# Design review of a minibinder against a DUF2914 domain-containing protein

The surface covered on the target, a DUF2914 domain-containing protein, centered on an exposed β-strand edge, with aromatic and aliphatic side chains lying among lysines and arginines. All structures and all gains or losses in binding were computed, and none was checked by experiment.

Target sequence: MGRIIQSFYKEYLFMNNHINFFKVSISSYLFLVSTVFAAWPHEDISQAVFAQSVKDREPIEIITEADNSLGKIYFFTNIRHLKGDKITHRWSYKGKVKAEIDFDIKGNRWRVWSSKNLWHRWTGQWKVEVVNQNNQVLLTKTFEYKKENE

Starting binder, 78 residues: MDVDKLKAEDFEIAEGWAEVEDDIIVEAEIIFIDKKGRKYSMTFNYHKNDKNVLKPENMSDEEILELFVKELKKELRK

Folding the sequences together gives this model.
């Protein structure tokens, strides 16, 4: 059937960079110590943020509030350690669930994001819960949508 | 490389990402890796409610790998 929309756009990525890495590893034997990075918002989630956009698989203009001239908001999570699990972005407005977006996590570095068009009258607090397949809330983030001040 | 001998078991799902836009439009990319560490990608774009498309969310990992090998063979035979 000619009803498959999937396409295969990517060429081979460059490969066999091991020689350069191996040279660096040998010359760096003299204790290149990595410092401990800032804690993740959850042990299995390295990022969980609202943003104005996502570009090149990274959140751009990370925010916790915006006025209602902004018509779309993104919620971005970088999922780690949960290969084989389902993760849900549960969007709610003033305590009412507005959307539940499911993602199947198929690898141990899995970036997933959802977006929502916001009607300008939906001012107030928005919330996204990150929920696992057992209906456990892993984390919660909030966003304040405010009336534009003019 | 012998294209006719490529099998799903020669590859693994390494990483990926997915976006759901406006609760309707799904875009995803899955990165595959072979035993020599070479990386390949396959991209999906579909409407969440379209019942006539293959969706990675409705496929097992084995089904995804089989689809990938089928599509990779087509590309390499061009």
């Amino acid at each position: 059937m000619g009803r498959i929309i999937q396409s295969f756009y990517k060429e081979y990525l460059f490969m066999n960079n091991h020689i350069n890495f191996f040279k660096v590893s040998i010359s760096s034997y003299l204790f290149l110590v990595s410092t401990v990075f800032a804690a993740w918002p959850h042990e299995d989630i390295s990022q969980a943020v609202f943003a104005q956009s996502v570009k090149d698989r990274e959140p751009i203009e990370i925010i916790t509030e915006a006025d209602n001239s902004l018509g779309k908001i993104y919620f971005f999570t970088n999922i780690r350690h949960l290969k084989g699990d389902k993760i849900t972005h549960r969007w709610s407005y003033k305590g009412k669930v507005k959307a539940e977006i499911d993602f199947d996590i198929k690898g141990n570095r899995w970036r997933v994001w959802s977006s929502k068009n916001l009607w300008h009258r939906w001012t107030g607090q928005w919330k996204v819960e990150v929920v696992n397949q057992n209906n456990q809330v892993l984390l919660t983030k909030t966003f304040e949508y405010k009336k534009e001040n003019e | 490389m012998d294209v006719d001998k490529l099998k799903a078991e020669d590859f693994e799902i390494a990483e990926g990402w997915a976006e759901v836009e406006d609760d309707i439009i799904v875009e995803a990319e899955i990165i595959f890796i072979d035993k020599k560490g070479r990386k390949y990608s396959m991209t999906f774009n579909y409407h969440k409610n379209d019942k006539n498309v293959l969706k990675p969310e409705n496929m097992s990992d084995e089904e995804i790998l089989e689809l990938f090998v089928k599509e990779l063979k087509k590309e390499l035979r061009k």

The binder's first strand paired with that edge, with Gly16, Ala18 and Val20 making backbone hydrogen bonds along target Arg111, Trp113 and Ser115. Its helix reached target Lys106 and Phe8. Each design below was made from, and compared with, the best one so far, called the working design.

Design 1. With I30E and L76F, predicted affinity fell sharply. Binder Ile30, in the second strand, had rested against target Trp110, while Leu76 in the helix had no lasting target contact. No reliable complex was obtained. A carboxylate probably suited the aromatic surface poorly, although the phenylalanine may have contributed.

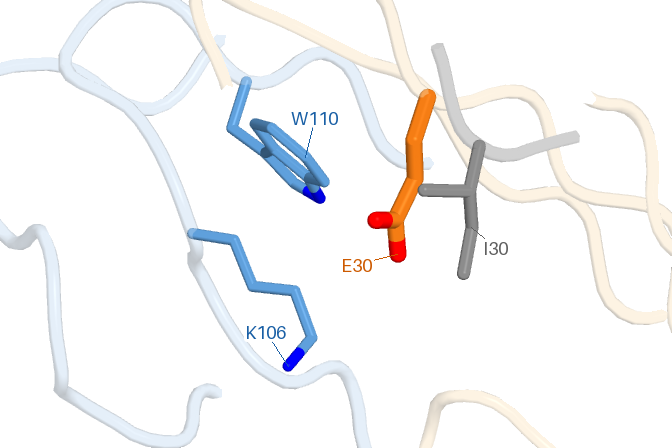
I30E is shown near target Lys106 and Trp110, with the old side chain gray, the new one orange and target residues blue. Throughout, dashed lines are the polar contacts of just the one model drawn; some don't hold up in repeat predictions, and the text doesn't count them.

Design 2. K39M and E57N left predicted binding about the same. Binder Met39 settled against target Tyr12, which the lysine had only grazed, and Asn57 hydrogen-bonded to the backbone of target Asp102 and Asp104. These added contacts brought no net benefit, and the edits were dropped.

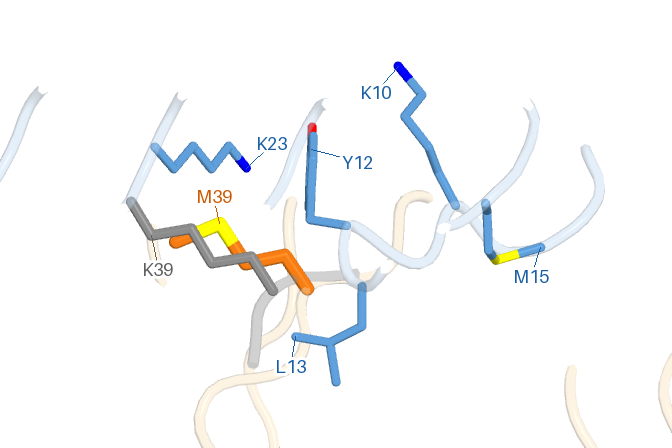
K39M is shown with target Lys10, Tyr12 and Leu13.

Design 3. Predicted binding was weaker with K39E and N52K. Binder position 39 still skimmed target Tyr12, while position 52 lost its faint contact with target Arg3. Elsewhere, binder Glu75 left target Phe8 and Glu15 gained a salt bridge to target Arg111. These mixed changes offered no clear explanation.

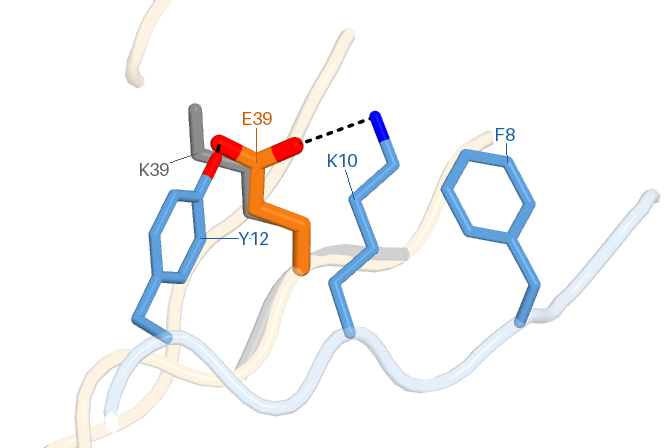
K39E appears near target Phe8, Lys10 and Tyr12, with the old binder overlaid on the new pose.

Design 4. V20P with I64V was computed to be strongly unfavorable. Binder Val20 had covered target Ile101 and Phe103 while pairing with the target strand, and Ile64 had leaned on target Lys106. The variant could not be placed with confidence. Proline lacks the amide hydrogen used in strand pairing, making it the likelier cause.

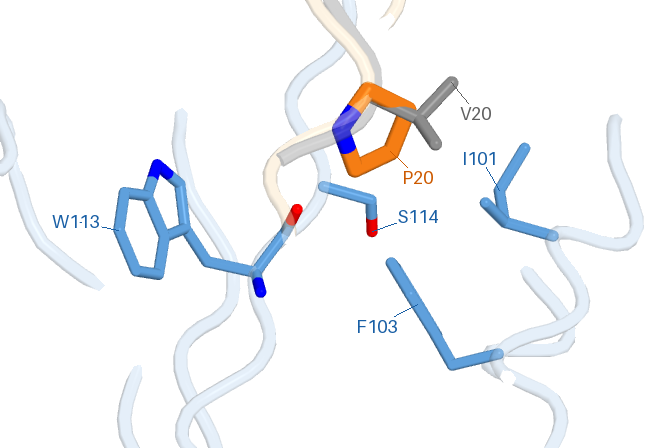
V20P is overlaid on the earlier pose beside target Ile101, Phe103 and Trp113.

Design 5. D22Q and S41I decreased predicted affinity. Binder Gln22 kept a hydrogen bond to target Asn117 and lay against it, but Ile41 lost the serine's light contacts with target Phe8 and Lys10, and the binder shifted. Either the longer, neutral loop residue or the bulkier strand residue could have been responsible.

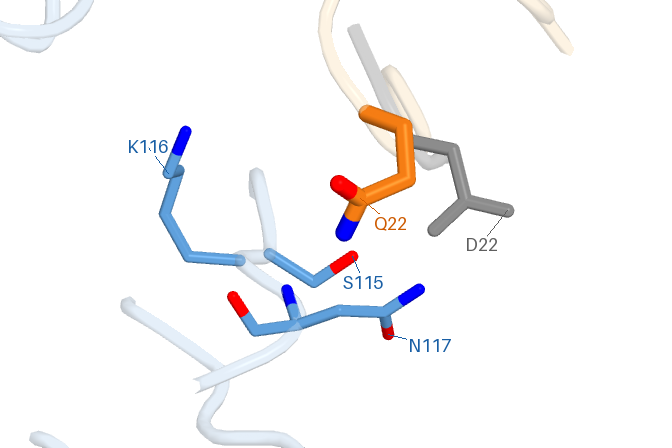
D22Q appears with target Ser115, Lys116 and Asn117, with the old binder overlaid on the new pose.

Design 6. Predicted affinity rose with E19D, I25T and N52K. Binder Asp19 stayed against target Trp113 and added a hydrogen bond to it, while neither Thr25 nor Lys52 steadily met the target. The shorter acid may have positioned its carboxylate better, though it was not tested alone. Binder Asp23 lost its contact with target Ile101, and Glu29 its salt bridge to target Arg57. All three edits entered the working design.

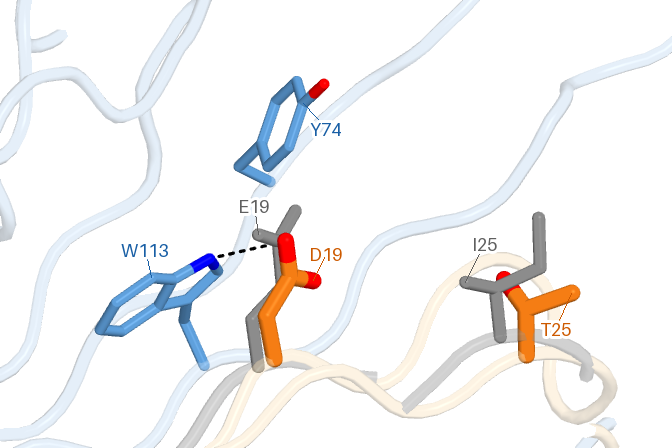
E19D and I25T are shown with target Tyr74 and Trp113.

Design 7. E29Y and V53E made predicted binding much weaker. Binder Val53 had nestled against target Arg3 and Ile4, whereas Glu29 had only brushed target Arg57. No dependable binding mode remained. Putting a charge into a small nonpolar contact was a plausible cause, inseparable here from the tyrosine's effect.

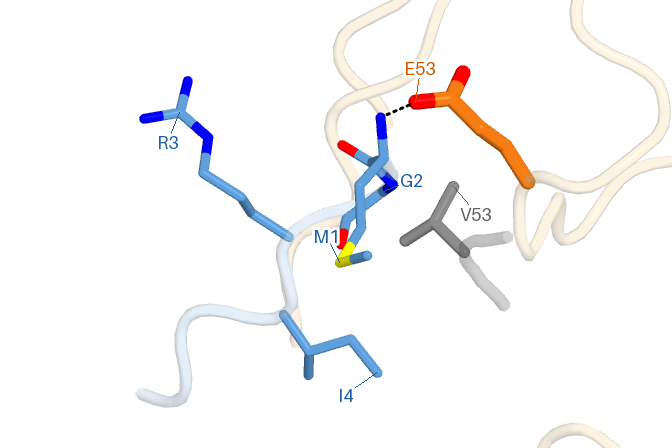
V53E is shown beside target Met1 through Ile4.

Design 8. Together, I13K, E21W and M42K lowered predicted affinity steeply. Binder Ile13 had contacted target Lys106 and Trp110, Glu21 had formed a salt bridge with target Lys72, and Met42 had touched target Phe8. The variant's placement was uncertain, perhaps because lysines were poor substitutes for nonpolar groups beside aromatic rings and an existing positive charge.

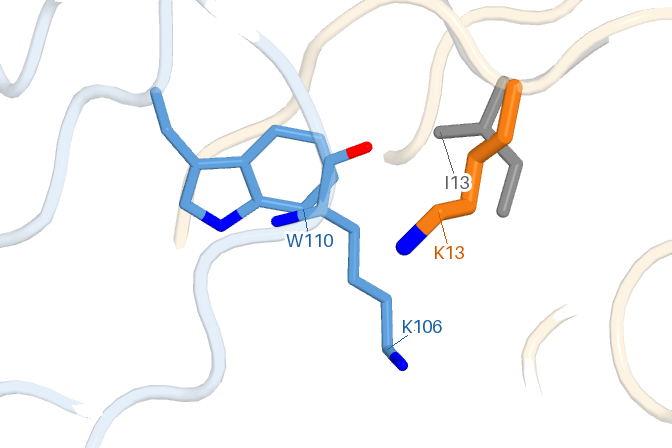
I13K is overlaid on the earlier pose near target Lys106 and Trp110.

Design 9. A18G, L54F and E75Q were computed to be highly unfavorable. Binder Ala18 had sat against target Phe103 in the middle of the paired strand, while Leu54 and Glu75 had been marginal contacts. No convincing complex formed. Glycine removes the methyl group and loosens the backbone, which may have mattered most.

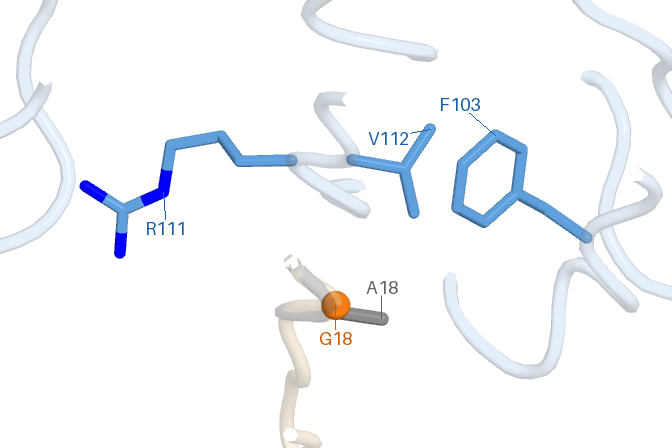
A18G is shown with target Phe103, Arg111 and Val112.

Design 10. D22L alone caused a large fall in predicted affinity. Binder Asp22 had paired with the backbone of target Ser115 and hydrogen-bonded to both backbone and side chain of target Asn117. With leucine, whose side chain cannot make hydrogen bonds, the binder had no reliable position, suggesting that polar contacts secured this end of the strand.

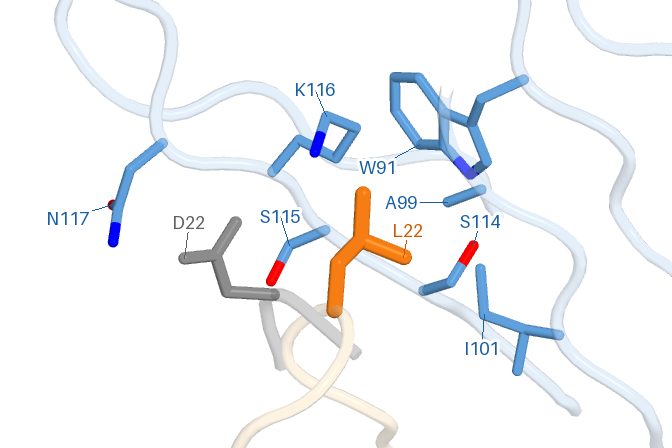
D22L is overlaid on the earlier pose among target residues including Ile101, Ser115 and Asn117.

Design 11. Predicted binding was far weaker with F44L. Binder Phe44, in the third strand, had only grazed target Ile4 and Ile5, and leucine held no steady contact. The binder moved, and its Glu29 regained the salt bridge to target Arg57. So small a contact loss hardly explained the result; the ring may have supported the binder's own fold.

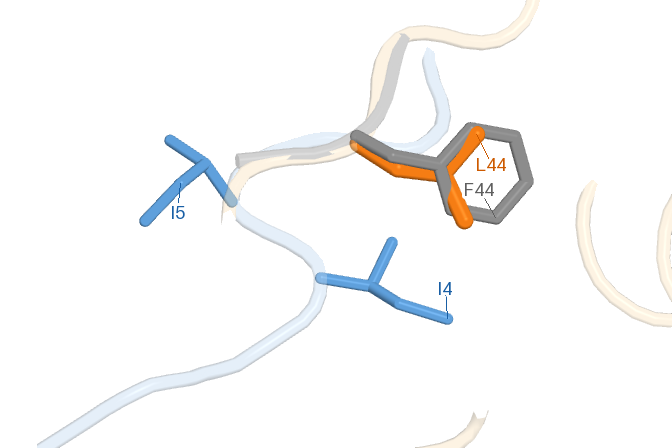
F44L is shown near target Ile4 and Ile5.

Design 12. E21A increased predicted affinity. Binder Glu21 gave up its packing and salt bridge with target Lys72, leaving alanine in faint contact with target Lys72 and Ser115, while binder Asp23 returned to target Ile101. The salt bridge was apparently dispensable, and the smaller residue may have let the adjoining loop settle. E21A joined the working design.

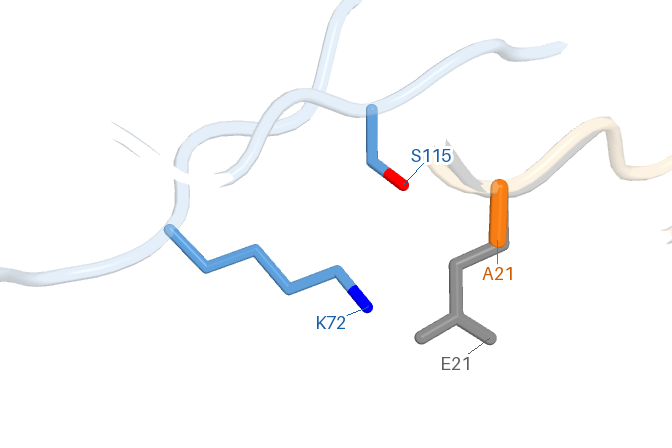
E21A is shown with target Lys72 and Ser115.

Design 13. With E15L, G16I and M59E, predicted affinity dropped heavily. Binder Glu15 had formed a salt bridge with target Arg109, Gly16 had bonded to the backbone of target Arg109 and Arg111, and Met59 had skimmed target Lys106. The complex became uncertain, possibly through lost charge pairing, crowding at position 16, or both.

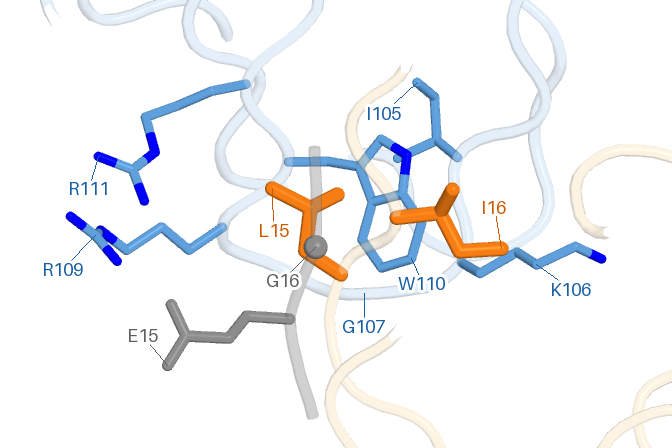
E15L and G16I are overlaid on the earlier pose near target Arg109, Trp110 and Arg111.

Design 14. D23P was computed to be very unfavorable. Binder Asp23 had lain against target Ile101, and the proline variant had no trustworthy placement. Proline's restricted backbone may have distorted the turn leading out of the paired strand.

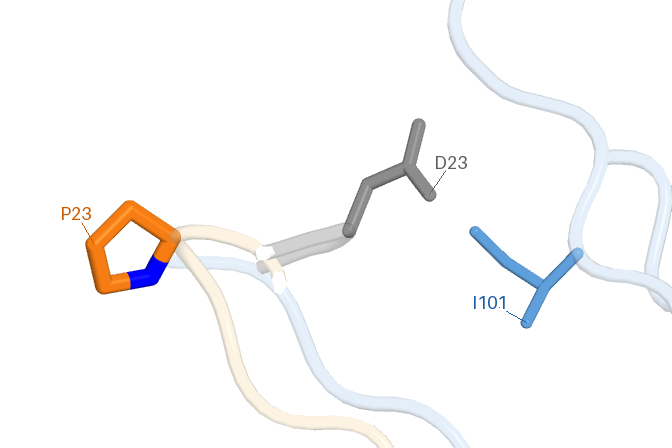
D23P is overlaid on the earlier pose beside target Ile101.

Design 15. K39H, E57Y and L76Y greatly weakened predicted binding. Binder Tyr57 gained packing against target Phe103 and Asp104, His39 remained peripheral, and Tyr76 lost a glancing contact with target Lys10. Binder Glu29 also recovered its salt bridge to target Arg57. The contacts did not account for the loss.

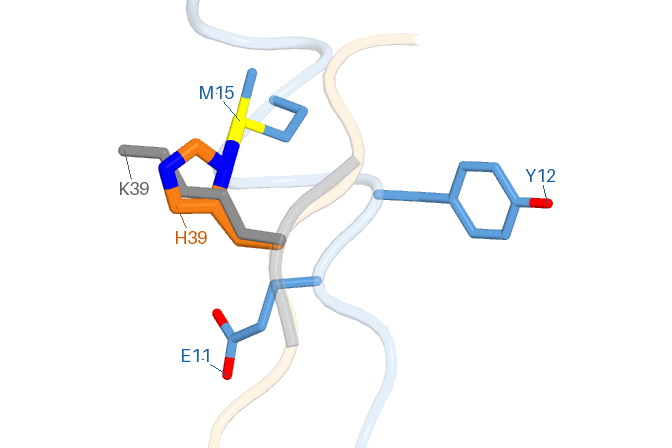
K39H is shown with target Glu11, Tyr12 and Met15.

Design 16. I13V, K39Y and I64L brought a large decrease in predicted affinity. All three binder positions kept their target partners. Binder Asp22 lost a hydrogen bond to target Asn117, while salt bridges appeared to target Arg57, Arg111 and Lys116. A poorer fit around target Lys106 and Trp110 was possible, but the cause remained unclear.

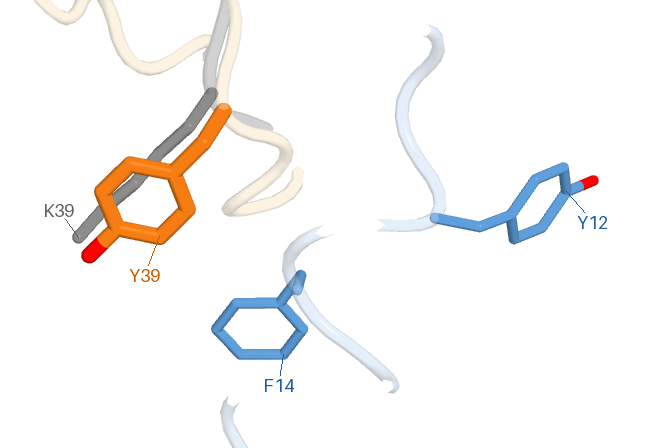
K39Y is shown beside target Tyr12 and Phe14.

Design 17. Predicted affinity rose greatly with I24L and E57D. Binder Leu24 newly brushed target Ile101, and Asp57 came close to target Asp104, a normally repulsive pairing. The binder shifted, forming salt bridges from its Glu15 to target Arg111 and its Asp22 to target Lys116. Binder Asp22 lost a hydrogen bond to target Asn117, and Asp23 left target Ile101. The repositioning seemed a likelier explanation than either local contact, and both edits were kept.

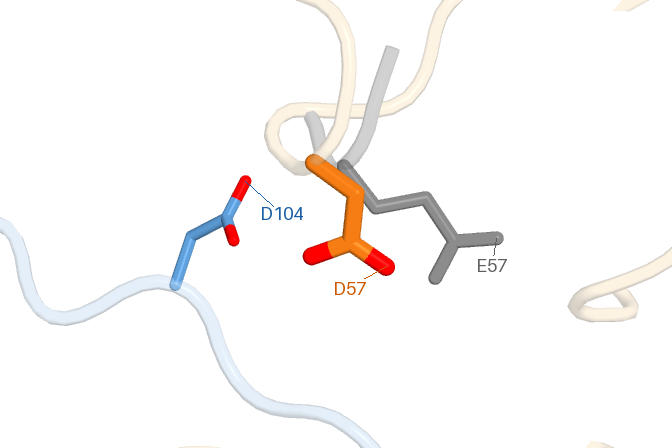
E57D is shown beside target Asp104.

Design 18. E15K and G16S made predicted binding much weaker. Binder Glu15 had lain along target Arg109 and paired with target Arg111, while Gly16 bonded to the backbone of both. No reliable arrangement was found. Lysine would probably repel these arginines, though serine could also have disturbed the strand.

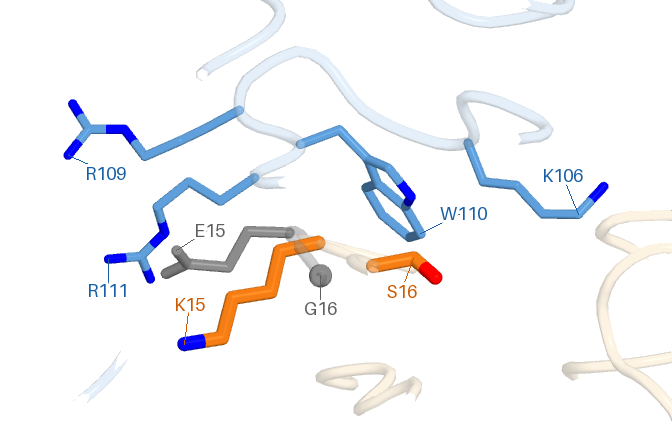
E15K and G16S are overlaid on the earlier pose with target Arg109, Trp110 and Arg111.

Design 19. On its own, G16L was computed to be strongly unfavorable. Binder Gly16 had held the backbone close to target Arg109 and Arg111, and leucine left the binder without a credible position. Together with the isoleucine and serine variants, this suggested little room for a side chain there.

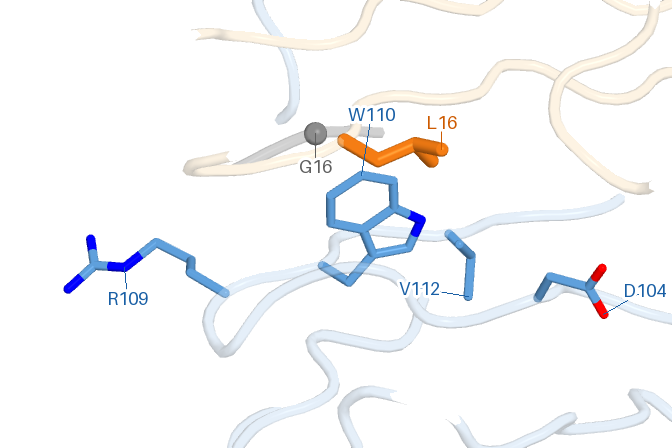
G16L is overlaid on the earlier pose near target Asp104, Arg109, Trp110 and Val112.

The best overall was design 17, which carried E19D, E21A, I24L, I25T, N52K and E57D. Its interface was modelled with confidence, and its predicted binding was far stronger than that of the starting binder.

Final binder: MDVDKLKAEDFEIAEGWADVADDLTVEAEIIFIDKKGRKYSMTFNYHKNDKKVLKPDNMSDEEILELFVKELKKELRK

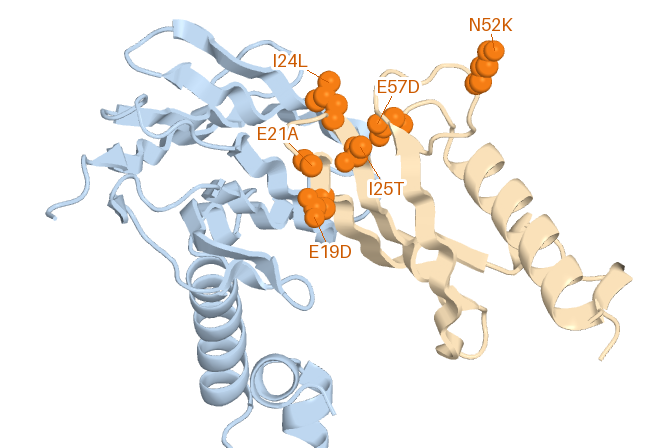
The final complex is shown with the target pale blue, the binder pale orange and side chains that differ from the start as orange spheres.

The predictions favored a binder strand paired along target Arg109 to Ser115. It carried glycine at position 16, alanine at 18 against target Phe103, and valine at 20 over target Ile101 and Phe103. Binder Trp17, never varied, and Asp19 met target Trp113, and alanine was preferred to glutamate at 21. Acids suited both ends, with binder Glu15 facing target Arg109 and Arg111, and Asp22 facing target Lys116 and Asn117. Binder isoleucines 13, 30 and 64 covered the patch formed by target Lys106 and Trp110.

Single edits argued against leucine at binder positions 16, 22 and 44, and against proline at 23. Combined edits argued less directly against proline or added glycine in the paired strand, a positive charge at 15, and charges at nonpolar contacts. Extra peripheral contacts and salt bridges did not reliably raise predicted affinity; the favored designs preserved the strand pairing and made modest side-chain changes around it.